# Nanobody changes at the interface with a Streptococcus agalactiae TetR-like domain

Target, a TetR-like C-terminal domain-containing protein from Streptococcus agalactiae: LYEEVILKEMLSYMYTNKEIIKSFVCFFPNIYNIIKDYIKGMIIHSDIPDLEKQLETAYQIPYSFALDIYISTIESIILNWIDNDFTEEPEEIAKYITSVVRI

Starting binder, a nanobody (VHH): QVQLVETGGGLVQAGGSLRLSCAASGNIFRFDTMGWYRQAPGKQRELVAAILKNGVTKYADSVQGRFTISRDNAKNAVYLQMNSLTPEDTAVYFCNARKIRLYLGGRVDEYWGQGTQVTVSS

A model of the two together, with the target as the first chain:
């Protein structure tokens, strides 16, 4: 629910700025860490209600492990999207994420 | 297999012009960046010019305003127009292509041609 709103906002922002992002990726090889930090920050600071309990319930493992899997899965999909030149629309990427990420 | 083949090198008088061509064996749109590097004897290989899929270009300070990189997608080729050449431009020029793999930790796959000699006589 909040996950969908936050994902759509983040993905739309990245899509709007795709030419700038792609240019930075091509000229600054360490941009990878900055992109990951942005994605993680958006999720952690998103005011998702009771994120800890939701992740532990969905994944049935302790929060630190569940959070890492949750963030890493979202990062993997988004980084692949960037690597493929933002071919998909943001809505399609959001659908991919919600299809494989459980909360 | 990626193959990059440079042509257009040679001997030219100072003040003259040359146009280098780089033909790729595959679709050049699969690369994030294409460009030209050069290496003079006893020196490190240095970037000369680069062009992205979206047309953004970058030039070394020493060639800005004299050299122009361009791309012809129909011919699957990248060009370097070199004007106002000086003996300091003498080097082997290499075509380069890069694919960035962000989801693999920012890995860069690089591909190089064999190089073409450019000699600028005074």
């Amino acid at each position: 629910l909040y996950e969908e709103v936050i994902l759509k906002e983040m993905l739309s922002y990245m899509y709007t700025n795709k030419e700038i992002i792609k240019s930075f990726v091509c000229f600054f090889p360490n941009i990878y860490n900055i992109i990951k930090d942005y994605i993680k920050g958006m999720i952690i600071h998103s005011d998702i209600p009771d994120l800890e309990k939701q992740l532990e319930t969905a994944y049935q493992i302790p929060y630190s492990f569940a959070l890492d899997i949750y963030i890493s899965t979202i990062e993997s999909i988004i980084l692949n999207w960037i690597d493929n030149d933002f071919t998909e629309e943001p809505e399609e990427i959001a659908k991919y994420i919600t299809s494989v990420v459980r909360i | 297999q990626v193959q990059l083949v440079e042509t257009g090198g040679g001997l030219v008088q100072a003040g003259g012009s040359l146009r280098l061509s780089c033909a790729a064996s595959g679709n050049i749109f699969r690369f994030d960046t294409m460009g030209w590097y050069r290496q003079a004897p006893g020196k490190q290989r240095e970037l000369v010019a680069a062009i992205l899929k979206n047309g953004v270009t970058k030039y070394a300070d020493s060639v800005q305003g004299r050299f122009t990189i361009s791309r012809d997608n129909a011919k699957n080729a990248v060009y370097l127009q070199m004007n106002s050449l000086t003996p300091e431009d003498t080097a082997v020029y290499f075509c380069n292509a890069r694919k960035i793999r962000l989801y693999l930790g920012g890995r860069v796959d690089e591909y190089w041609g064999q190089g073409t000699q450019v000699t600028v006589s005074s």

The site lay mostly on target helices. With each chain numbered sequentially rather than by an antibody scheme, the binder's CDR1 and CDR2 faced target Glu19, Lys22, Ser23, Cys26 and Phe27, along with Asp85 in a loop. CDR3 reached target Val25, Tyr32, Leu79, Asn80, Ile82 and Asp83.

All structures and binding effects described here were computed and would need experiments to confirm them. Each step applied several changes to the working design, meaning the best design up to that point.

## Step 1: N54D and I100K

Of the two, the starting design and the N54D/I100K variant, the better predicted binder was by far the starting design, which was retained.

Binder Asn54 in CDR2 had hydrogen-bonded to target Glu19 and Ser23, while Ile100 in CDR3 had rested against target Val25. The variant could not be placed reliably, so any explanation is an inference. Aspartate may have been repelled by Glu19, and lysine would have brought a charge to a nonpolar contact.

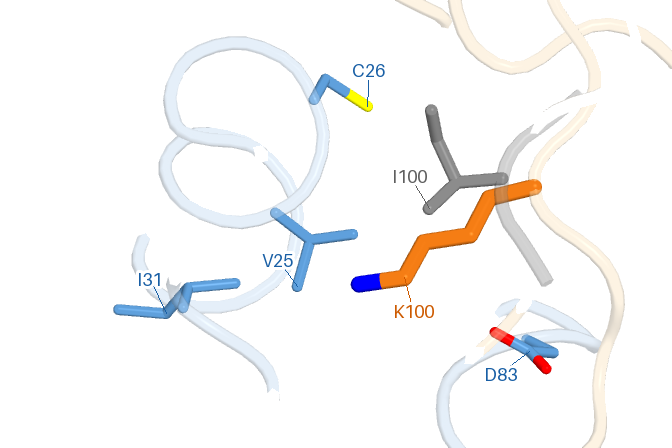
I100K laid onto the earlier design's pose, with the old side chain gray, the new one orange, and target Val25, Cys26, Ile31 and Asp83 blue. Here and below, any dashes link polar atoms that lie close in one sampled model; the discussion ignores those that don't recur across predictions.

## Step 2: T33N, L52T, K58L and Y103S

With these changes in place, the binder was predicted to underperform the working design, and none was kept.

Binder Leu52 had covered target Ser23, Cys26 and Phe27, with binder Lys58 also against Phe27 and Thr33 grazing Cys26. Binder Tyr103 had lain against target Leu79 and Asn80. The variant's position was uncertain. Altering so much around Cys26 and Phe27 may have disturbed that nonpolar patch, but no single change could be blamed.

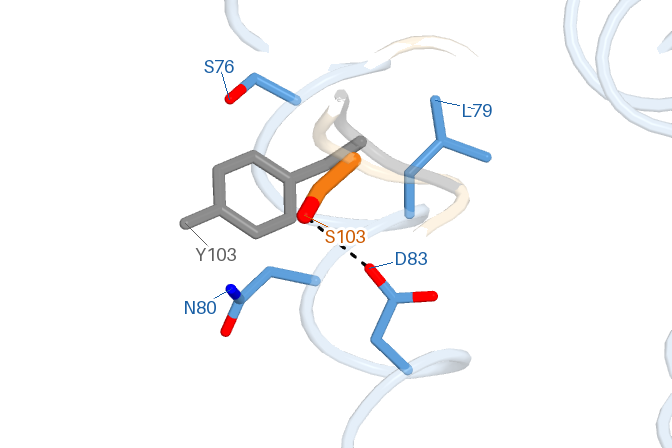
Y103S beside target Ser76, Leu79, Asn80 and Asp83.

## Step 3: F29D and T33V

For F29D with T33V, the computed binding verdict was neutral, so the working design stayed as it was.

Position 29 in CDR1 made no lasting target contact as either phenylalanine or aspartate. At binder position 33, valine replaced threonine's hydroxyl with a methyl group and sat more firmly against target Cys26. Binder Ile100 also reached Cys26, while binder Val56 lost target Phe27. These gains and losses may have cancelled out.

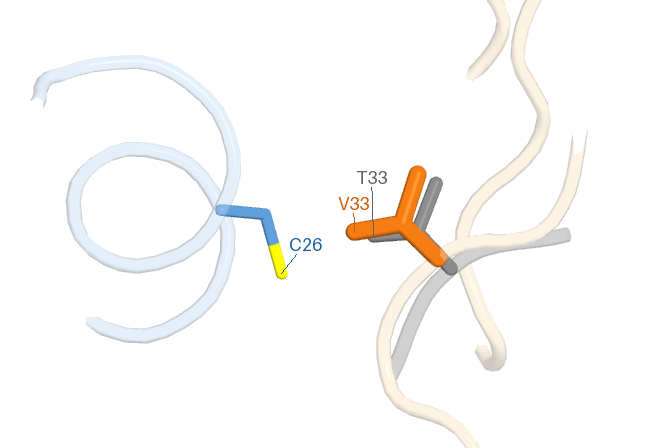
T33V beside target Cys26.

## Step 4: T33S, K53I, L102I and G105D

Changed in this way, the binder was expected to bind far less strongly, and the variant was dropped.

Binder Leu102 had nestled among target Val25, Tyr32, Leu79, Ile82 and Asp83, and binder Lys53 had formed a salt bridge with target Asp85. The binder's Thr33 and Gly105 had made only marginal contact. No dependable complex emerged. Isoleucine at 53 could not supply the salt bridge, and at 102 its branch close to the backbone may have fitted the hydrophobic cluster poorly.

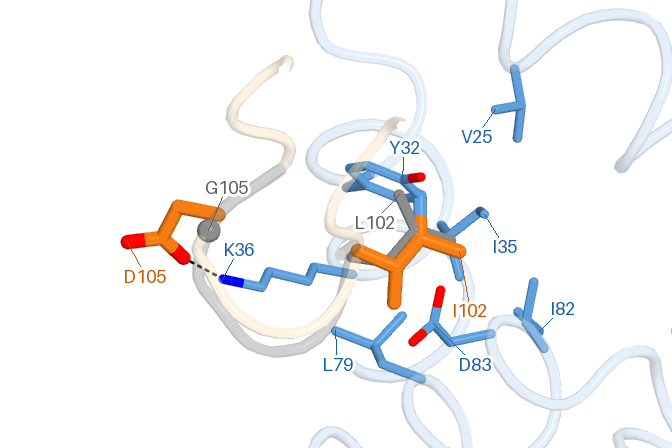
L102I and G105D with target Val25, Tyr32, Ile35, Lys36, Leu79, Ile82 and Asp83.

## Step 5: V56L and L102S

Between the working design and the V56L/L102S variant, the prediction strongly favored the working design, which carried on.

Binder Val56 had touched target Phe27, and binder Leu102 had occupied the cluster around target Val25, Tyr32 and Leu79. The new contacts could not be established. Small, polar serine would probably have left much of that surface uncovered, although the bulkier residue at 56 may also have contributed.

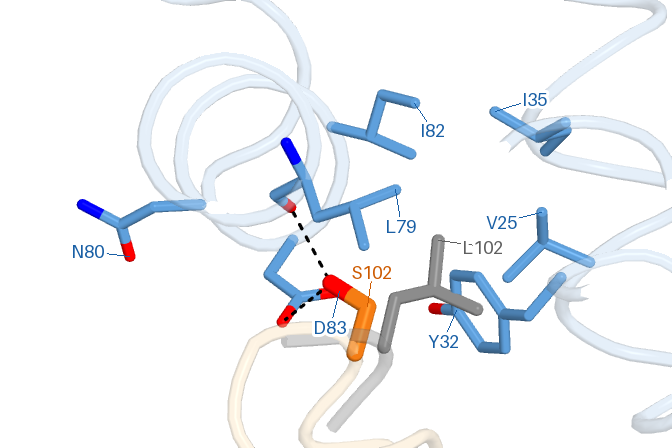
L102S among target Val25, Tyr32, Ile35, Leu79, Asn80, Ile82 and Asp83.

## Step 6: T33L, L52I, N54R and R101P

Carrying these changes, the modelled binder fell far short of the working design and was set aside.

The binder's Thr33, Leu52 and Asn54 had faced the target stretch from Glu19 to Phe27, and its Arg101 had brushed target Asp83. The variant had no trustworthy placement. Larger side chains at 33 and 54 may have crowded the helix, and proline may have constrained the CDR3 backbone just before the residues that hydrogen-bonded to Asp83.

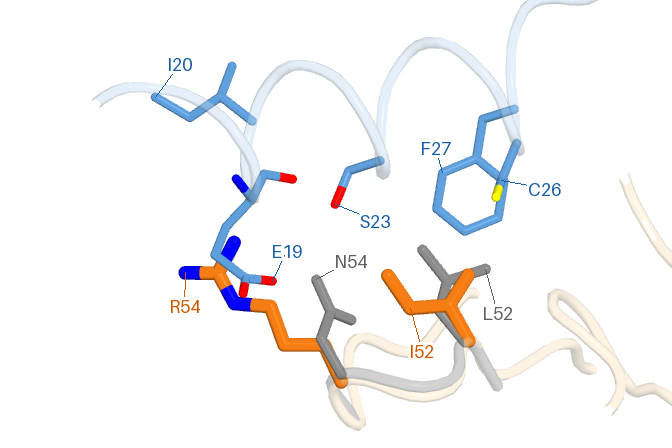
L52I and N54R laid onto the earlier design's pose, with target Glu19, Ile20, Ser23, Cys26 and Phe27.

## Step 7: D32E, I100D, Y103W and G106S

The predicted binding verdict on this combination was strongly unfavorable, and it was not adopted.

Binder Asp32 had paired with target Lys22, Ile100 had met target Val25, and Tyr103 had met target Leu79 and Asn80. Binder Gly106 had only skimmed target Tyr32. Without a reliable structure, plausible costs included a carboxylate against nonpolar Val25 and a tryptophan too bulky for the space at 103.

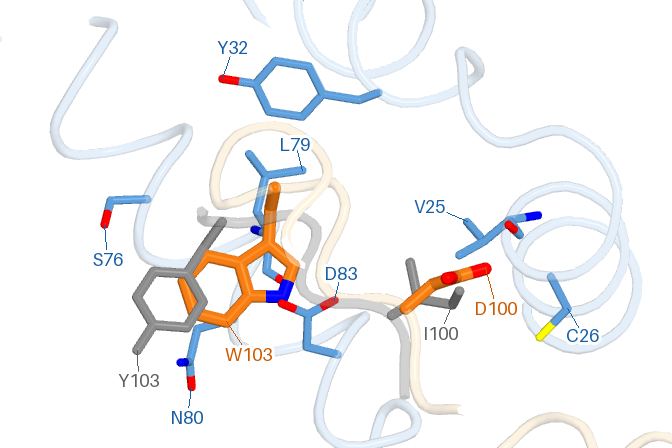
Y103W and I100D laid onto the earlier design's pose, with target Val25, Cys26, Tyr32, Ser76, Leu79, Asn80 and Asp83.

## Step 8: D32R, L52R, I100L and L102K

Given these changes, the binder was predicted to hold the target much less strongly, leaving the working design unchanged.

Binder Leu52 and Leu102 had both covered largely nonpolar surfaces, where burying a charge is usually costly. Arginine at binder position 32 would also have put a like charge in place of the salt bridge to target Lys22. These remained possibilities, because the variant's binding mode was unresolved.

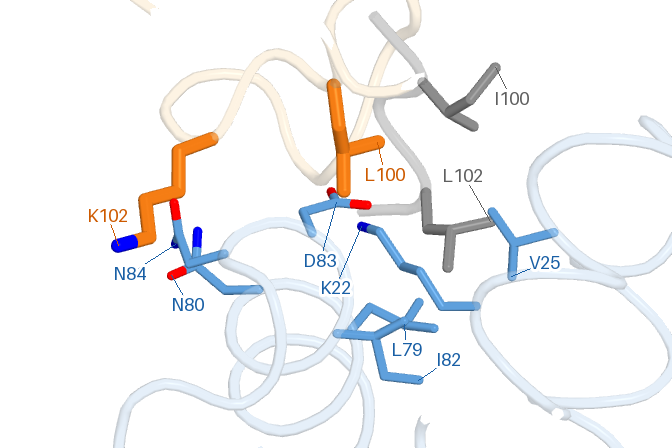
L102K and I100L laid onto the earlier design's pose, with target Lys22, Val25, Leu79, Asn80, Ile82, Asp83 and Asn84.

## Step 9: Y103S and E110D

Of the working design and the Y103S/E110D variant, the better predicted binder was the variant, by a wide margin. It became the working design.

Binder Ser103 preserved tyrosine's contacts with target Leu79 and Asn80 and its backbone hydrogen bond to target Asp83, and added a further hydrogen bond to Asp83. Serine's short reach apparently placed its hydroxyl well for that carboxylate. Binder Thr33 and Ile100 settled against target Cys26, while binder Val56 lost target Phe27 and Leu102 lost its packing against Asp83.

Binder position 110 had no steady contact before or after, making Y103S the likelier cause, though it was not isolated. The same change had been part of the losing combination in step 2.

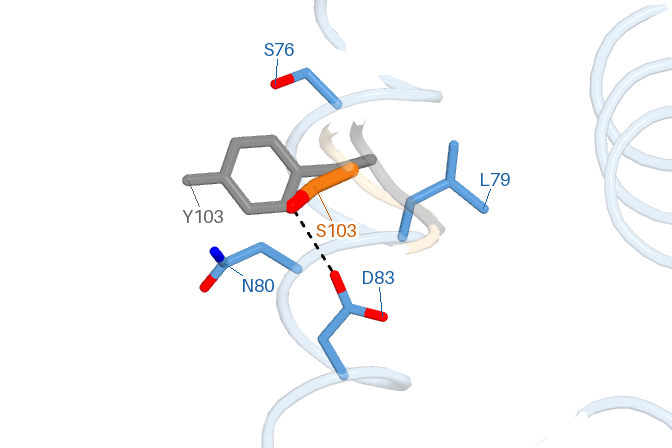
Y103S with target Ser76, Leu79, Asn80 and Asp83.

## Step 10: I100M and L102R

With I100M and L102R in place, the binder was computed to underperform the working design severely, and both were discarded.

Binder Ile100 had lain against target Val25 and Cys26, and Leu102 against target Val25, Tyr32, Leu79 and Ile82. The variant could not be positioned with confidence. Like lysine earlier, arginine at 102 probably suited these hydrophobic neighbors poorly.

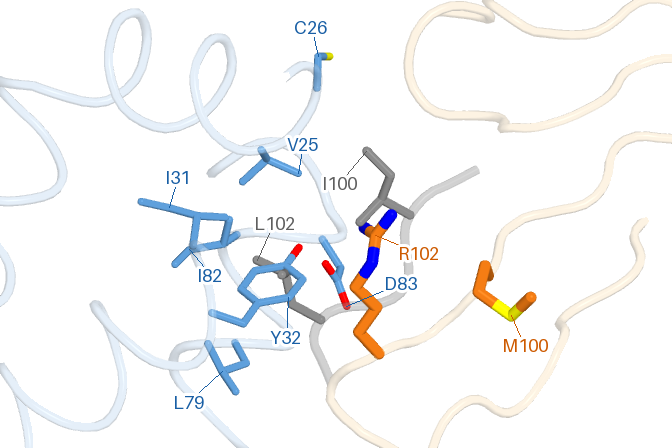
L102R and I100M with target Val25, Cys26, Ile31, Tyr32, Leu79, Ile82 and Asp83.

## Step 11: V56S and I100M

For V56S with I100M, the modelled binding verdict was unfavorable, and neither was carried forward.

Binder Met100 kept isoleucine's contact with target Val25 but lost Cys26. Binder Ser56 gave up the faint contacts valine had made with target Ser23 and Phe27. Although binder Asp32 gained contact with Cys26, thinner nonpolar coverage of this helix may have explained the decline.

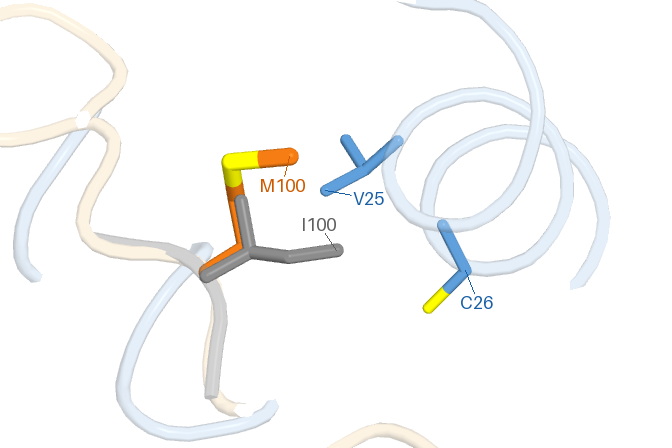
I100M beside target Val25 and Cys26.

## Step 12: T33I, K99L, S103Y and L104Q

Altered at these positions, the binder was expected to bind far more weakly, so the working design stood.

Binder Lys99 had hydrogen-bonded to the backbone of target Asp83, and binder Ser103 had also bonded to that residue. The binder's Thr33 had touched target Cys26, while its Leu104 had no regular partner. The new arrangement was uncertain, but leucine's side chain cannot donate a hydrogen bond, and restoring tyrosine probably undid the bond gained in step 9.

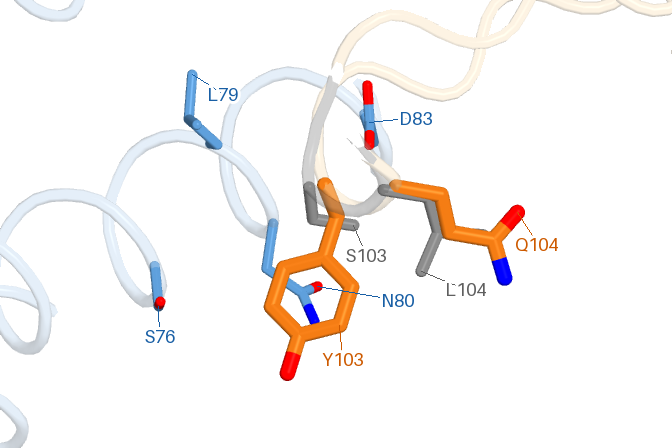
S103Y and L104Q with target Ser76, Leu79, Asn80 and Asp83.

## Step 13: N54S and L104Q

Between the working design and the N54S/L104Q variant, the better predicted binder was the variant, and both changes were kept.

Binder Asn54 had hydrogen-bonded to target Glu19, whereas Ser54 made no persistent contact. Neither leucine nor glutamine at binder position 104 engaged the target steadily. The contacts did not explain the gain, though they suggested that the bond to Glu19 was dispensable.

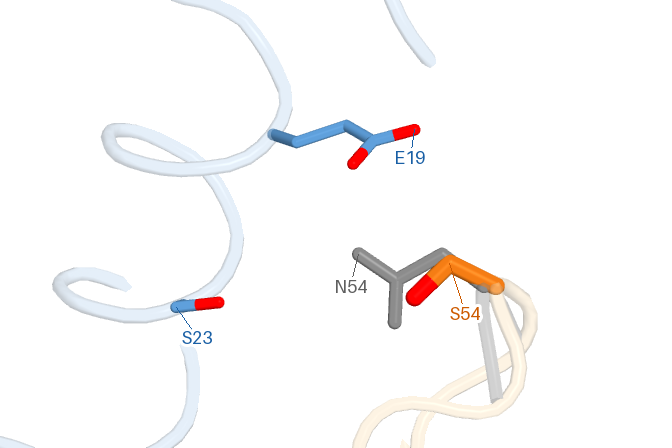
N54S beside target Glu19 and Ser23.

## Step 14: D32E, K99R, L102T and G106N

With this set in place, the binder was predicted to trail the working design by a long way, and it was dropped.

D32E and K99R preserved charge but lengthened the side chains that had reached target Lys22 and Asp83, respectively. G106N added bulk near target Tyr32. No reliable geometry was obtained, but threonine, shorter and more polar than leucine, may have underfilled the hydrophobic space around binder position 102.

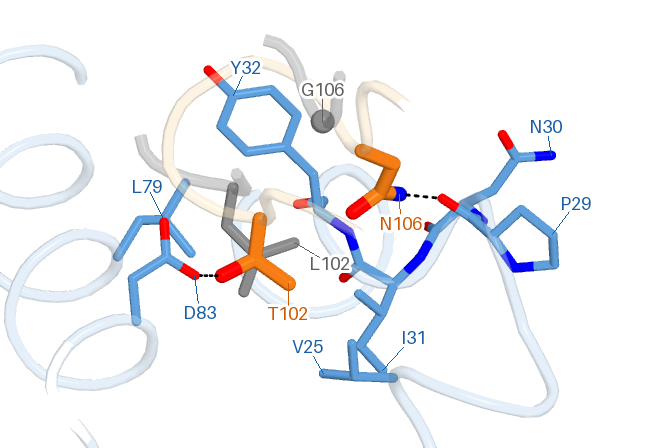
L102T and G106N with target Val25, Pro29, Asn30, Ile31, Tyr32, Leu79 and Asp83.

## Step 15: D32Q, K53Y, L102V and S103G

The computed binding verdict on these changes was heavily unfavorable, and the working design was retained.

The variant lacked the charges that had paired with target Lys22 and Asp85, as well as the serine hydroxyl beside target Asp83. Valine kept binder position 102 nonpolar but shortened its reach. Any of these could have mattered, and the modelled complex was too uncertain to separate them.

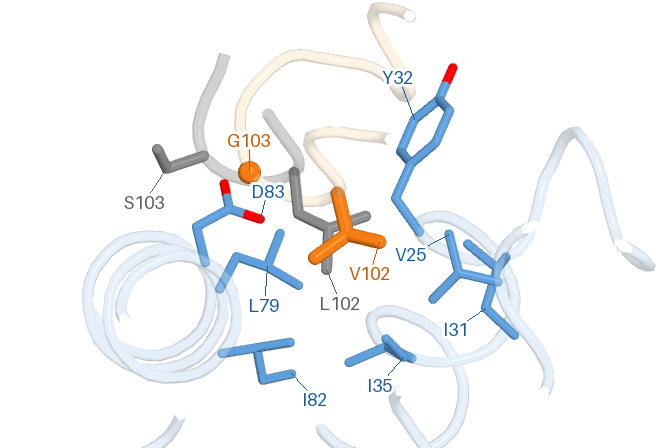
L102V and S103G with target Val25, Ile31, Tyr32, Ile35, Leu79, Ile82 and Asp83.

## Step 16: D32N, L52T, R101Y and L102M

Changed in this way, the binder was predicted to bind more strongly, and the variant became the working design.

Binder Met102 retained leucine's contacts with target Val25, Tyr32 and Leu79 and the backbone hydrogen bond to target Asp83, while exchanging Ile82 for Ile31. Its long, flexible, nonpolar side chain may have suited the cluster better than the shorter, beta-branched or charged replacements.

Binder Thr52 stayed against target Cys26 and Phe27 but lost Ser23, and binder Thr33 gained Phe27. Binder Asn32 gave up the salt bridge to target Lys22 but also removed a negative charge near target Asp85. Binder Tyr101, like arginine before it, only grazed Asp83. No change could be credited alone.

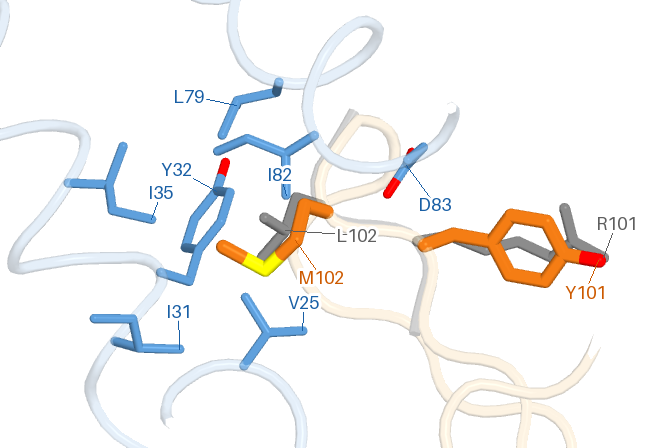
L102M and R101Y with target Val25, Ile31, Tyr32, Ile35, Leu79, Ile82 and Asp83.

## The resulting design and what the target favored

The best design overall came from step 16: QVQLVETGGGLVQAGGSLRLSCAASGNIFRFNTMGWYRQAPGKQRELVAAITKSGVTKYADSVQGRFTISRDNAKNAVYLQMNSLTPEDTAVYFCNARKIYMSQGGRVDDYWGQGTQVTVSS

It carried D32N, L52T, N54S, R101Y, L102M, Y103S, L104Q and E110D. Its interface was modelled with confidence, and its predicted binding was far better than that of the starting design.

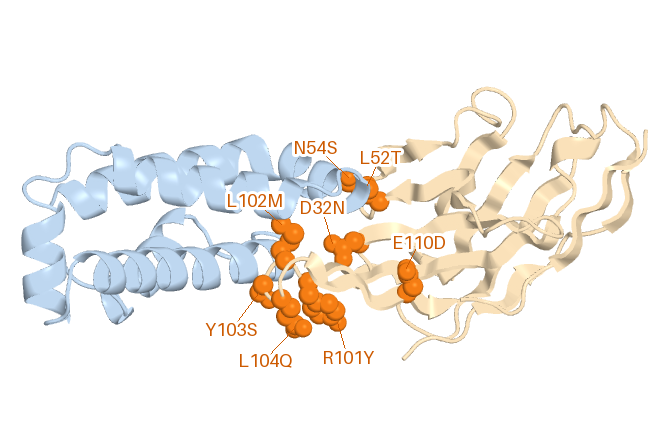
The whole final complex, with the target pale blue, the binder pale orange, and side chains that differ from the start as orange spheres.

The predictions favored leucine or methionine at binder position 102, set among target Val25, Tyr32 and Leu79. Next to it they favored serine at 103, with its hydroxyl and the backbone of both residues hydrogen-bonding to target Asp83. Isoleucine at binder position 100 covered Val25, and no variant replacing it did as well. The binder's compact Thr33, Ala50 and Thr52, together with Lys58, covered the patch formed by target Cys26 and Phe27, while binder Lys53 supplied a positive partner for target Asp85. Polar links to target Glu19 and Lys22 appeared expendable.

The predictions disfavored combinations that put a charge at binder position 52, 100 or 102, placed a short or beta-branched residue at 102, or removed Lys53 or, once it was present, Ser103. Because the changes always came in groups, these preferences remained inferences about individual positions.